The target was the ferredoxin component of the naphthalene 1,2-dioxygenase/salicylate 5-hydroxylase systems from Planctomycetota.

Target sequence: MPNTDWLPAAELADVPPGTAAEAVVGDAIVALVNVNGDIHALDGMCAHQGGPLGRGKLEGCTLTCPWHGWQYDAMTGQQLLSQHIRQRRYPVRIEGGTILVRLSDG

Starting nanobody, numbered sequentially rather than by an antibody scheme: EVQLVESGGGVVQPGGSLRLSCAASGFTSSNYVDYWYRQAAGIERELIATIFSDGDTMYVDSVKGRFTISRDNSENTMYLQMNSLRAEDTGLYYCARFDIVTFEPYYWGQGTLVTVSS

Predicted structure:
Amino acid sequence: MPNTDWLPAAELADVPPGTAAEAVVGDAIVALVNVNGDIHALDGMCAHQGGPLGRGKLEGCTLTCPWHGWQYDAMTGQQLLSQHIRQRRYPVRIEGGTILVRLSDG
Amino acid sequence: EVQLVESGGGVVQPGGSLRLSCAASGFTSSNYVDYWYRQAAGIERELIATIFSDGDTMYVDSVKGRFTISRDNSENTMYLQMNSLRAEDTGLYYCARFDIVTFEPYYWGQGTLVTVSS
């Protein structure tokens, strides 16, 4: 493996605009969201009991967790009803059609 | 066909109260999460309240303690009781529903207008 802290998460073609996807990146579960062509990466374990946020429904910038219906801002990870709950964000880079995520610092 | 229809909006003085209704029709499942959103002029629509399938509720801080979301499953209707209304509560109010069984969201109708006039 190259000596970098950027890890492959998914192919860009597998996360079309308006969708979310779950990716396993190293030891982390990551929610990838494509908001109008811009990829964002969040902690994929919903703050409410660990639901699979990357398998959620994306509408505009609102991501709905499939387990209990908690809703988040897909770009920032902010829970829409509580200022105290925010999913962690990870840096993203697109290289050669592959979505890369950096888990460091995070 | 599936429909959500908001009603109960109107003009009220600051400090007043209103009760909004969201009539749900055409739904055949039995397990839902229900939401109230609002939209003031020139601002994006914001989520303000959720009632979960088990009856637990959650609110944005700006309405906590003043607004109460509730649901009457026998009437297929959800409600938003709004007390201590302020000018900044003025806007169009919308309901939405998420079907936990089918994993399908359903979004609002035309909304109902709330005006808190000084």
């Amino acid at each position: 493996m190259p000596n970098t802290d950027w890890l492959p998460a998914a192919e860009l073609a597998d996360v079309p605009p308006g969708t979310a996807a779950e990716a396993v990146v190293g030891d982390a579960i990551v929610a990838l969201v494509n908001v109008n062509g811009d990829i964002h990466a969040l902690d994929g374990m919903c703050a409410h009991q660990g639901g699979p946020l990357g398998r959620g429904k994306l509408e505009g910038c609102t991501l709905t967790c499939p387990w209990h219906g908690w809703q988040y801002d897909a770009m920032t990870g902010q829970q829409l009803l509580s200022q105290h709950i925010r999913q962690r964000r990870y840096p993203v880079r697109i290289e050669g059609g592959t979505i890369l995520v950096r888990l460091s610092d995070g | 066909e599936v429909q959500l229809v908001e009603s109960g909006g109107g003009v009220v003085q600051p400090g007043g109260s209103l009760r909004l209704s969201c009539a749900a029709s055409g739904f055949t499942s039995s397990n839902y999460v229900d939401y109230w959103y609002r939209q003031a002029a020139g601002i994006e629509r914001e989520l303000i309240a959720t009632i979960f399938s088990d009856g637990d509720t959650m609110y944005v801080d700006s309405v906590k303690g003043r607004f109460t979301i509730s649901r009457d499953n026998s009437e297929n209707t959800m409600y938003l009781q709004m007390n201590s209304l302020r000018a900044e509560d003025t806007g169009l109010y919308y309901c939405a529903r998420f079907d936990i069984v089918t994993f399908e969201p359903y979004y609002w109708g035309q909304g109902t207008l709330v005006t808190v006039s000084s």

All structures and binding outcomes below were computed, not measured.

The first variant, T50I+M58G, was predicted to underperform the starting template by a wide margin. In the binder's CDR2, M58 had rested against target W70 and L81, while T50 only grazed L81. The variant could not be placed reliably. Loss of the methionine's hydrophobic packing was a likely cause, although neither replacement was tested alone.

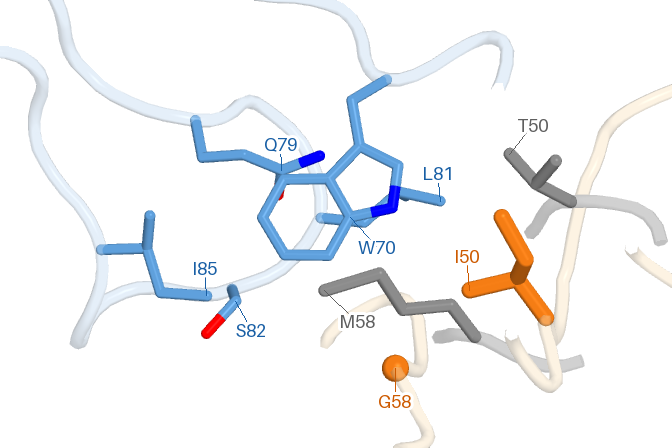
Binder T50I+M58G near target W70, Q79 and L81, with old side chains in gray, new ones in orange and target residues in blue. Dashes in these pictures mark polar contacts in a single prediction; the text counts only contacts that most of the models share.

Carrying V33L+M58E, the binder was expected to engage the target far less readily. V33 in CDR1 had made only marginal contact with target H68 and G69. No dependable pose emerged, but glutamate at binder position 58 would bring a charge against target W70 and L81, plausibly a poor match for their nonpolar surfaces.

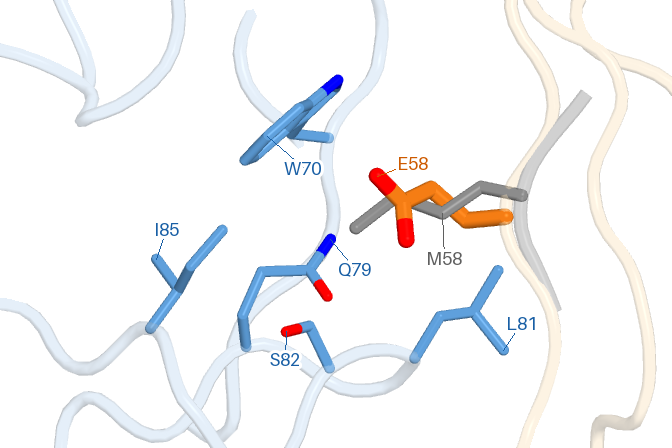
Binder M58E beside target W70, Q79 and L81.

With Y106T in place, predicted binding improved, and this variant became the template. The CDR3 tyrosine had lacked a steady partner, whereas threonine engaged target E59 through both backbone and side-chain hydrogen bonds. Its short, hydroxyl-bearing side chain apparently suited this acidic strand position. Elsewhere, binder F52 gained packing against target G69 and binder F98 against target K57, while binder Y35 lost its hydrogen bond to the G69 backbone.

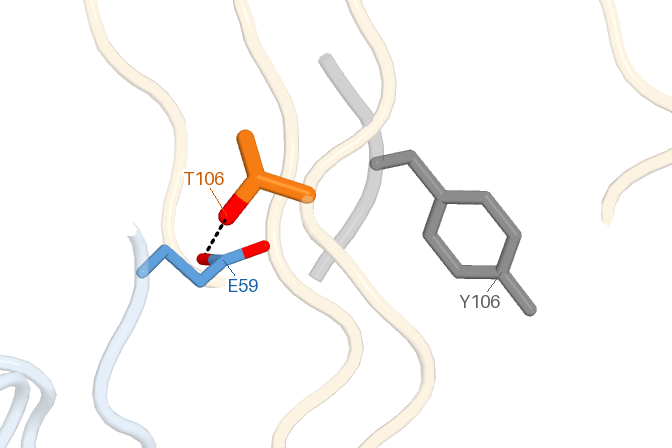
Binder Y106T beside target E59.

Owing to F98Y+I100W, the modelled complex weakened greatly. In CDR3, F98 had lain against target K57 and T64, and I100 against the target loop of P66, W67 and H68. The variant's placement was uncertain. An added hydroxyl or a bulky indole may have crowded these sites.

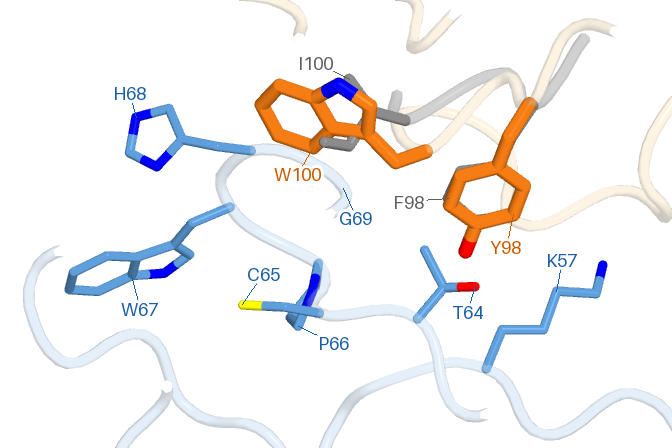
Binder F98Y+I100W near target K57, T64, P66, W67 and H68.

Predicted binding under D54L+T106H was severely impaired. Binder D54 had only brushed target H68, whereas T106 had supplied the hydrogen bonds to target E59. Histidine may have failed to reproduce that geometry, but there was no reliable pose to confirm this or to exclude an effect of the leucine.

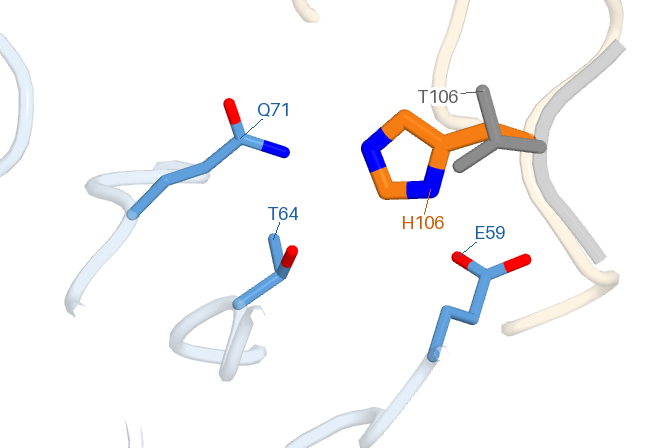
Binder T106H near target E59, T64 and Q71.

For M58V+I100A, computed binding was far weaker than the template's. Both replacements shortened hydrophobic side chains, one facing target W70 and L81 and the other target P66, W67 and H68. The model found no convincing arrangement, suggesting that at least one site needed reach as well as nonpolar character.

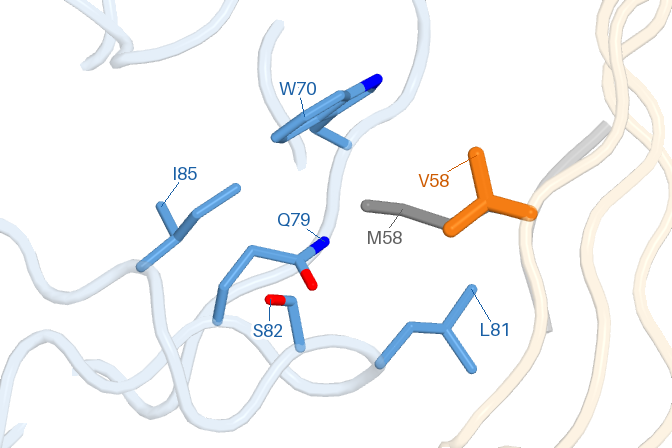
Binder M58V near target W70, Q79 and L81.

The F98L+T106D variant fell far below the template in predicted binding. Leucine removed the aromatic ring that had covered target K57 and T64, and aspartate put a negative charge where threonine had bonded to target E59. Lost packing and charge repulsion were both plausible causes, although the new contacts could not be established.

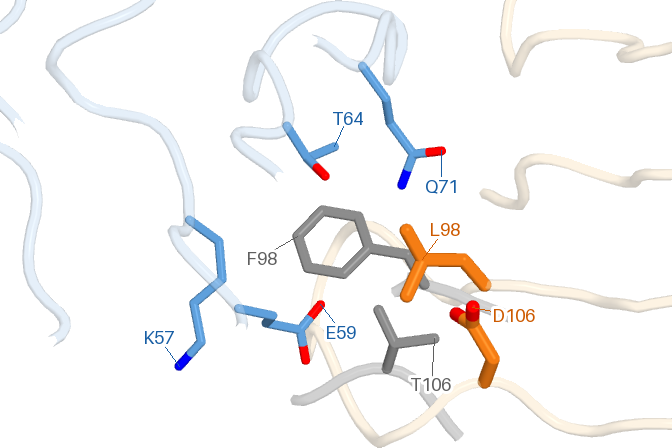
Binder F98L+T106D near target K57, E59, T64 and Q71.

Bearing F52Y+T106K, the nanobody was predicted to bind less readily. Binder Y52 kept the packing against target G69 and W70 and added a hydrogen bond to Q79. Binder K106 retained the backbone hydrogen bond to target E59, formed a salt bridge with it and hydrogen-bonded to Q71, while binder D54 settled against target H68. These seemingly favorable contacts did not explain the decline.

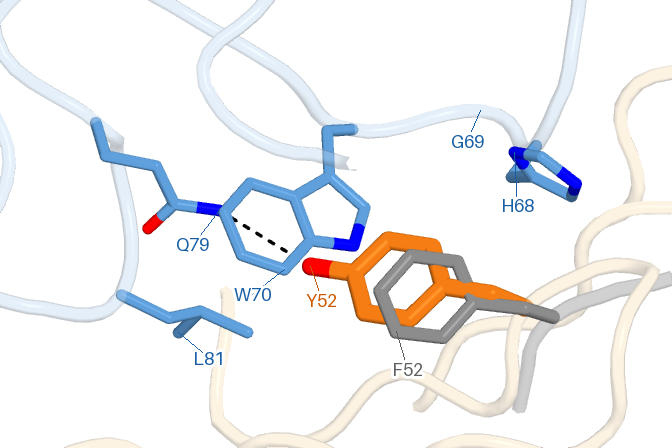
Binder F52Y near target G69, W70 and Q79.

With V33I+E104A in place, expected binding was about the same, and the template was retained. Isoleucine met target G69 as valine had. Binder E104 had no steady partner, and alanine only skimmed target K57, consistent with a peripheral role for position 104.

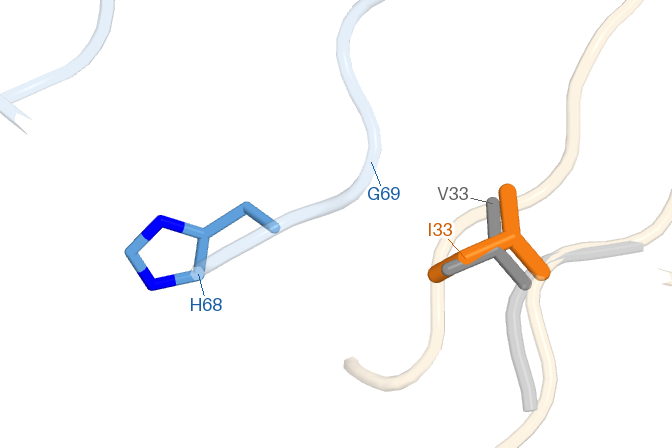
Binder V33I beside target H68 and G69.

Following V33N+I100T, the predicted complex weakened. Asparagine exchanged valine's packing against target G69 for hydrogen bonds to the backbone of H68 and G69. Threonine scarcely reached target P66, where isoleucine had covered P66, W67 and H68. The new polar bonds apparently did not repay the lost nonpolar contact.

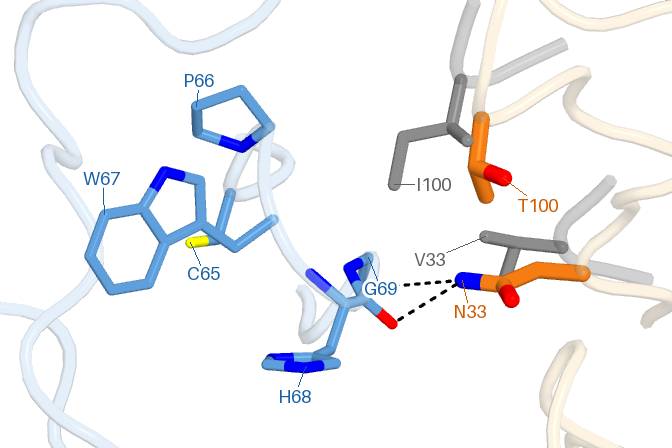
Binder V33N+I100T along target P66, W67, H68 and G69.

Computed binding under Y35N+T106Y was greatly impaired. Binder N35 lost the tyrosine's contact with target Q71, and binder Y106 bonded to Q71 instead of target E59. Packing also disappeared between binder L47 and target L80, and between binder F98 and target K57. These losses seemingly outweighed new contacts from binder D54 to target H48 and H68, and from binder M58 to target Q79.

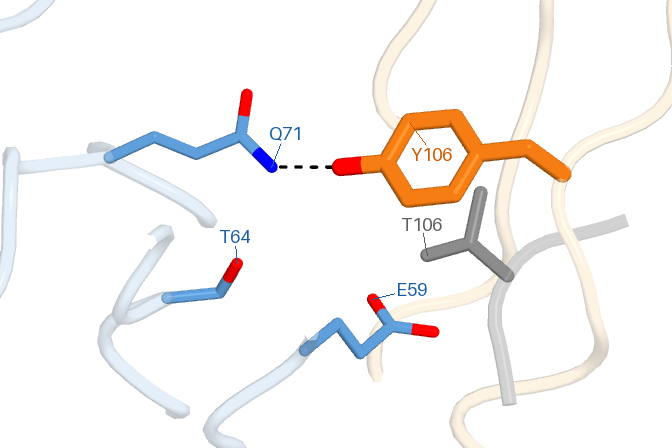
Binder T106Y near target E59, T64 and Q71.

For M58Y alone, predicted binding was much weaker than the template's. No trustworthy pose was obtained, but this single replacement showed that position 58 was sensitive in its own right. Flexible methionine probably fitted against target W70 and L81 in a way that a broad, rigid ring could not.

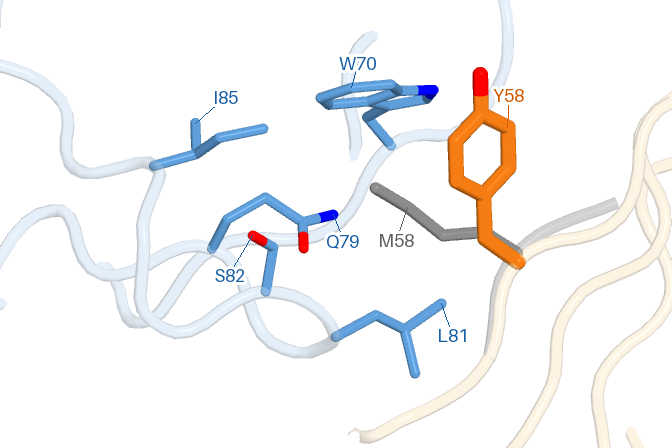
Binder M58Y beside target W70, Q79 and L81.

Y35R+T106I markedly underperformed the template in the predictions. Arginine replaced a ring that had leaned on target Q71, and isoleucine removed the hydroxyl available to target E59. With the binding mode unresolved, either the added charge or the lost hydrogen bonding could have been responsible.

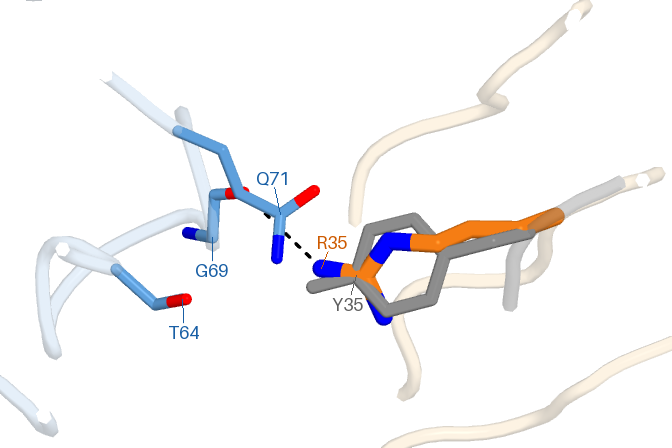
Binder Y35R near target T64, G69 and Q71.

Carrying D56E+F103M, the binder was expected to engage the target more readily, and both replacements entered the template. Binder M103 preserved phenylalanine's packing against target G56, K57 and P66 and its backbone hydrogen bond to K57. Binder position 56 had no steady contact before or after, although nearby D54 gained packing against target H68. Methionine may have conformed better to the surface, but the nearly unchanged contacts left the source of the gain unclear.

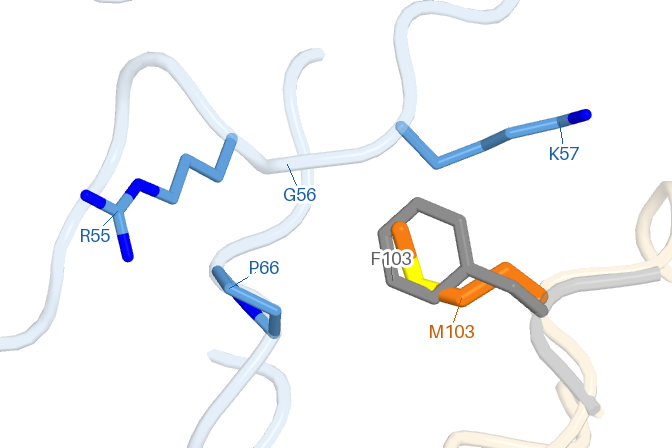
Binder F103M near target G56, K57 and P66.

With V33R in place, modelled binding was far worse. Valine had sat against target G69, where the absence of a side chain lets a partner approach the backbone closely. The variant could not be positioned with confidence, perhaps because a long, charged arginine did not fit there.

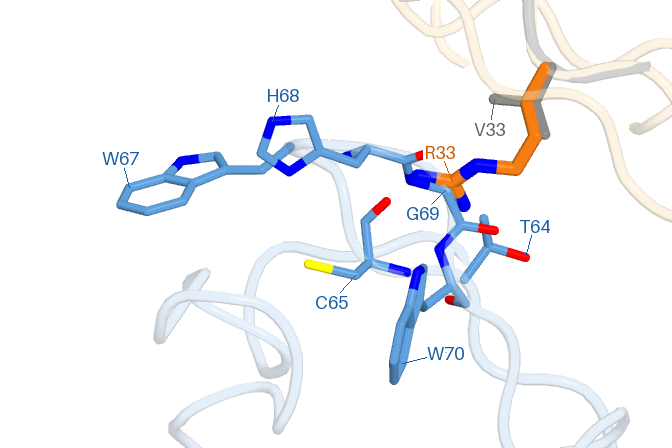
Binder V33R, laid onto the template's pose, near target H68, G69 and W70.

Owing to V33H+T106K, the computed complex weakened sharply. Histidine put a polar ring at the close contact with target G69, and lysine replaced the threonine bonded to target E59. No credible pose resulted. Because the earlier K106 variant had kept a defined pose, histidine was the likelier disruption, though it was not tested alone.

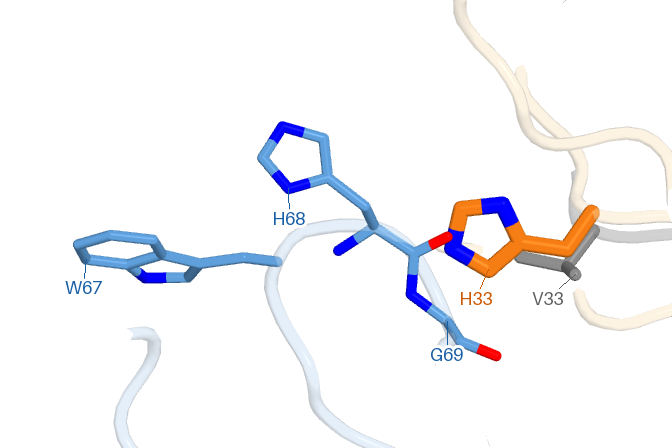
Binder V33H, laid onto the template's pose, near target W67, H68 and G69.

Predicted binding under Y35L+D54S was roughly preserved, and neither replacement was carried forward. Binder Y35 had both packed against and hydrogen-bonded to target Q71 in this template, whereas leucine hardly reached it. Binder S54 lost the contact with target H68, and binder V33 its packing against target G69. These contacts appeared dispensable in this setting.

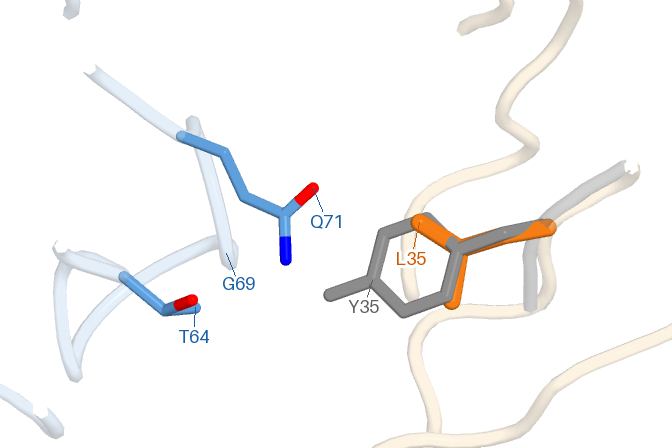
Binder Y35L near target T64, G69 and Q71.

For F52S+I100L, computed binding was stronger than the template's, and both replacements were kept. Binder I100 had by then packed only against target H68, whereas leucine covered P66, W67 and H68. Serine gave up phenylalanine's packing against target G69 and W70 and merely brushed H68. Binder T50 gained contact with target L81, while binder D54 lost its packing against H68. Broader coverage of the loop may have helped, but the two replacements' effects were not separated.

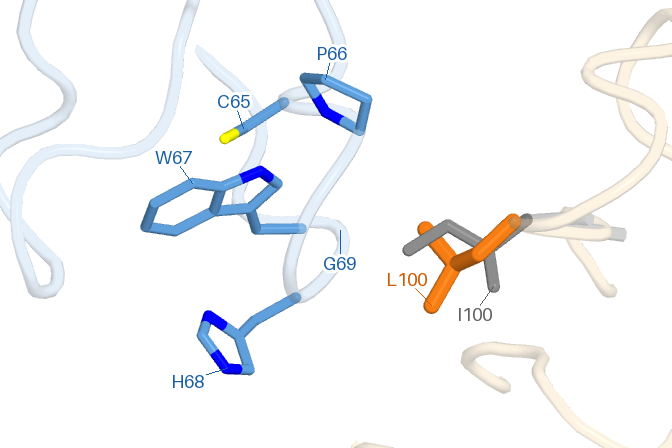
Binder I100L beside target P66, W67 and H68.

This variant was the best overall. It carried F52S+D56E+I100L+F103M+Y106T, had a confidently modelled interface and was predicted to bind far better than the starting nanobody.

Final sequence: EVQLVESGGGVVQPGGSLRLSCAASGFTSSNYVDYWYRQAAGIERELIATISSDGETMYVDSVKGRFTISRDNSENTMYLQMNSLRAEDTGLYYCARFDLVTMEPTYWGQGTLVTVSS

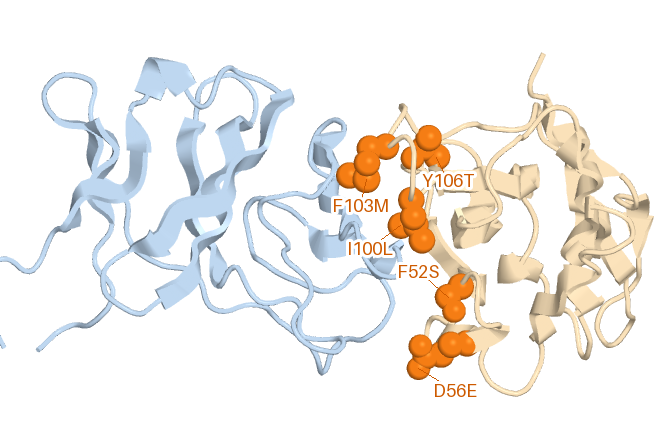
The final complex, with the target in pale blue, the binder in pale orange and side chains differing from the start as orange spheres.

Overall, the predictions favored a CDR3 that combined hydrophobic packing with a compact polar anchor. Binder F98 lay against target K57 and T64, L100 against target P66, W67 and H68, and M103 against target G56, K57 and P66, with binder P105 also meeting K57. The anchor was binder T106, hydrogen-bonded to target E59 and the only gain traced to a single replacement.

Outside CDR3, they favored flexible methionine at binder position 58, against target W70, Q79 and L81, and valine or isoleucine at position 33, against target G69. Binder L47 and T50 added packing around target L81, binder Y35 and Y37 met target Q71, and binder E56 hydrogen-bonded to target H48 in the final model. Position 35 tolerated leucine, and position 52 did not need an aromatic ring, each judged from a paired replacement.

The clearest replacements to avoid were M58Y and V33R, each of which sharply lowered predicted binding on its own. Paired variants argued more tentatively against short or acidic residues at binder position 58, polar residues at 33 or 35, replacing F98 or T106, and very small, polar or very bulky residues at 100. Additional hydrogen bonds or a salt bridge did not by themselves ensure better predicted binding.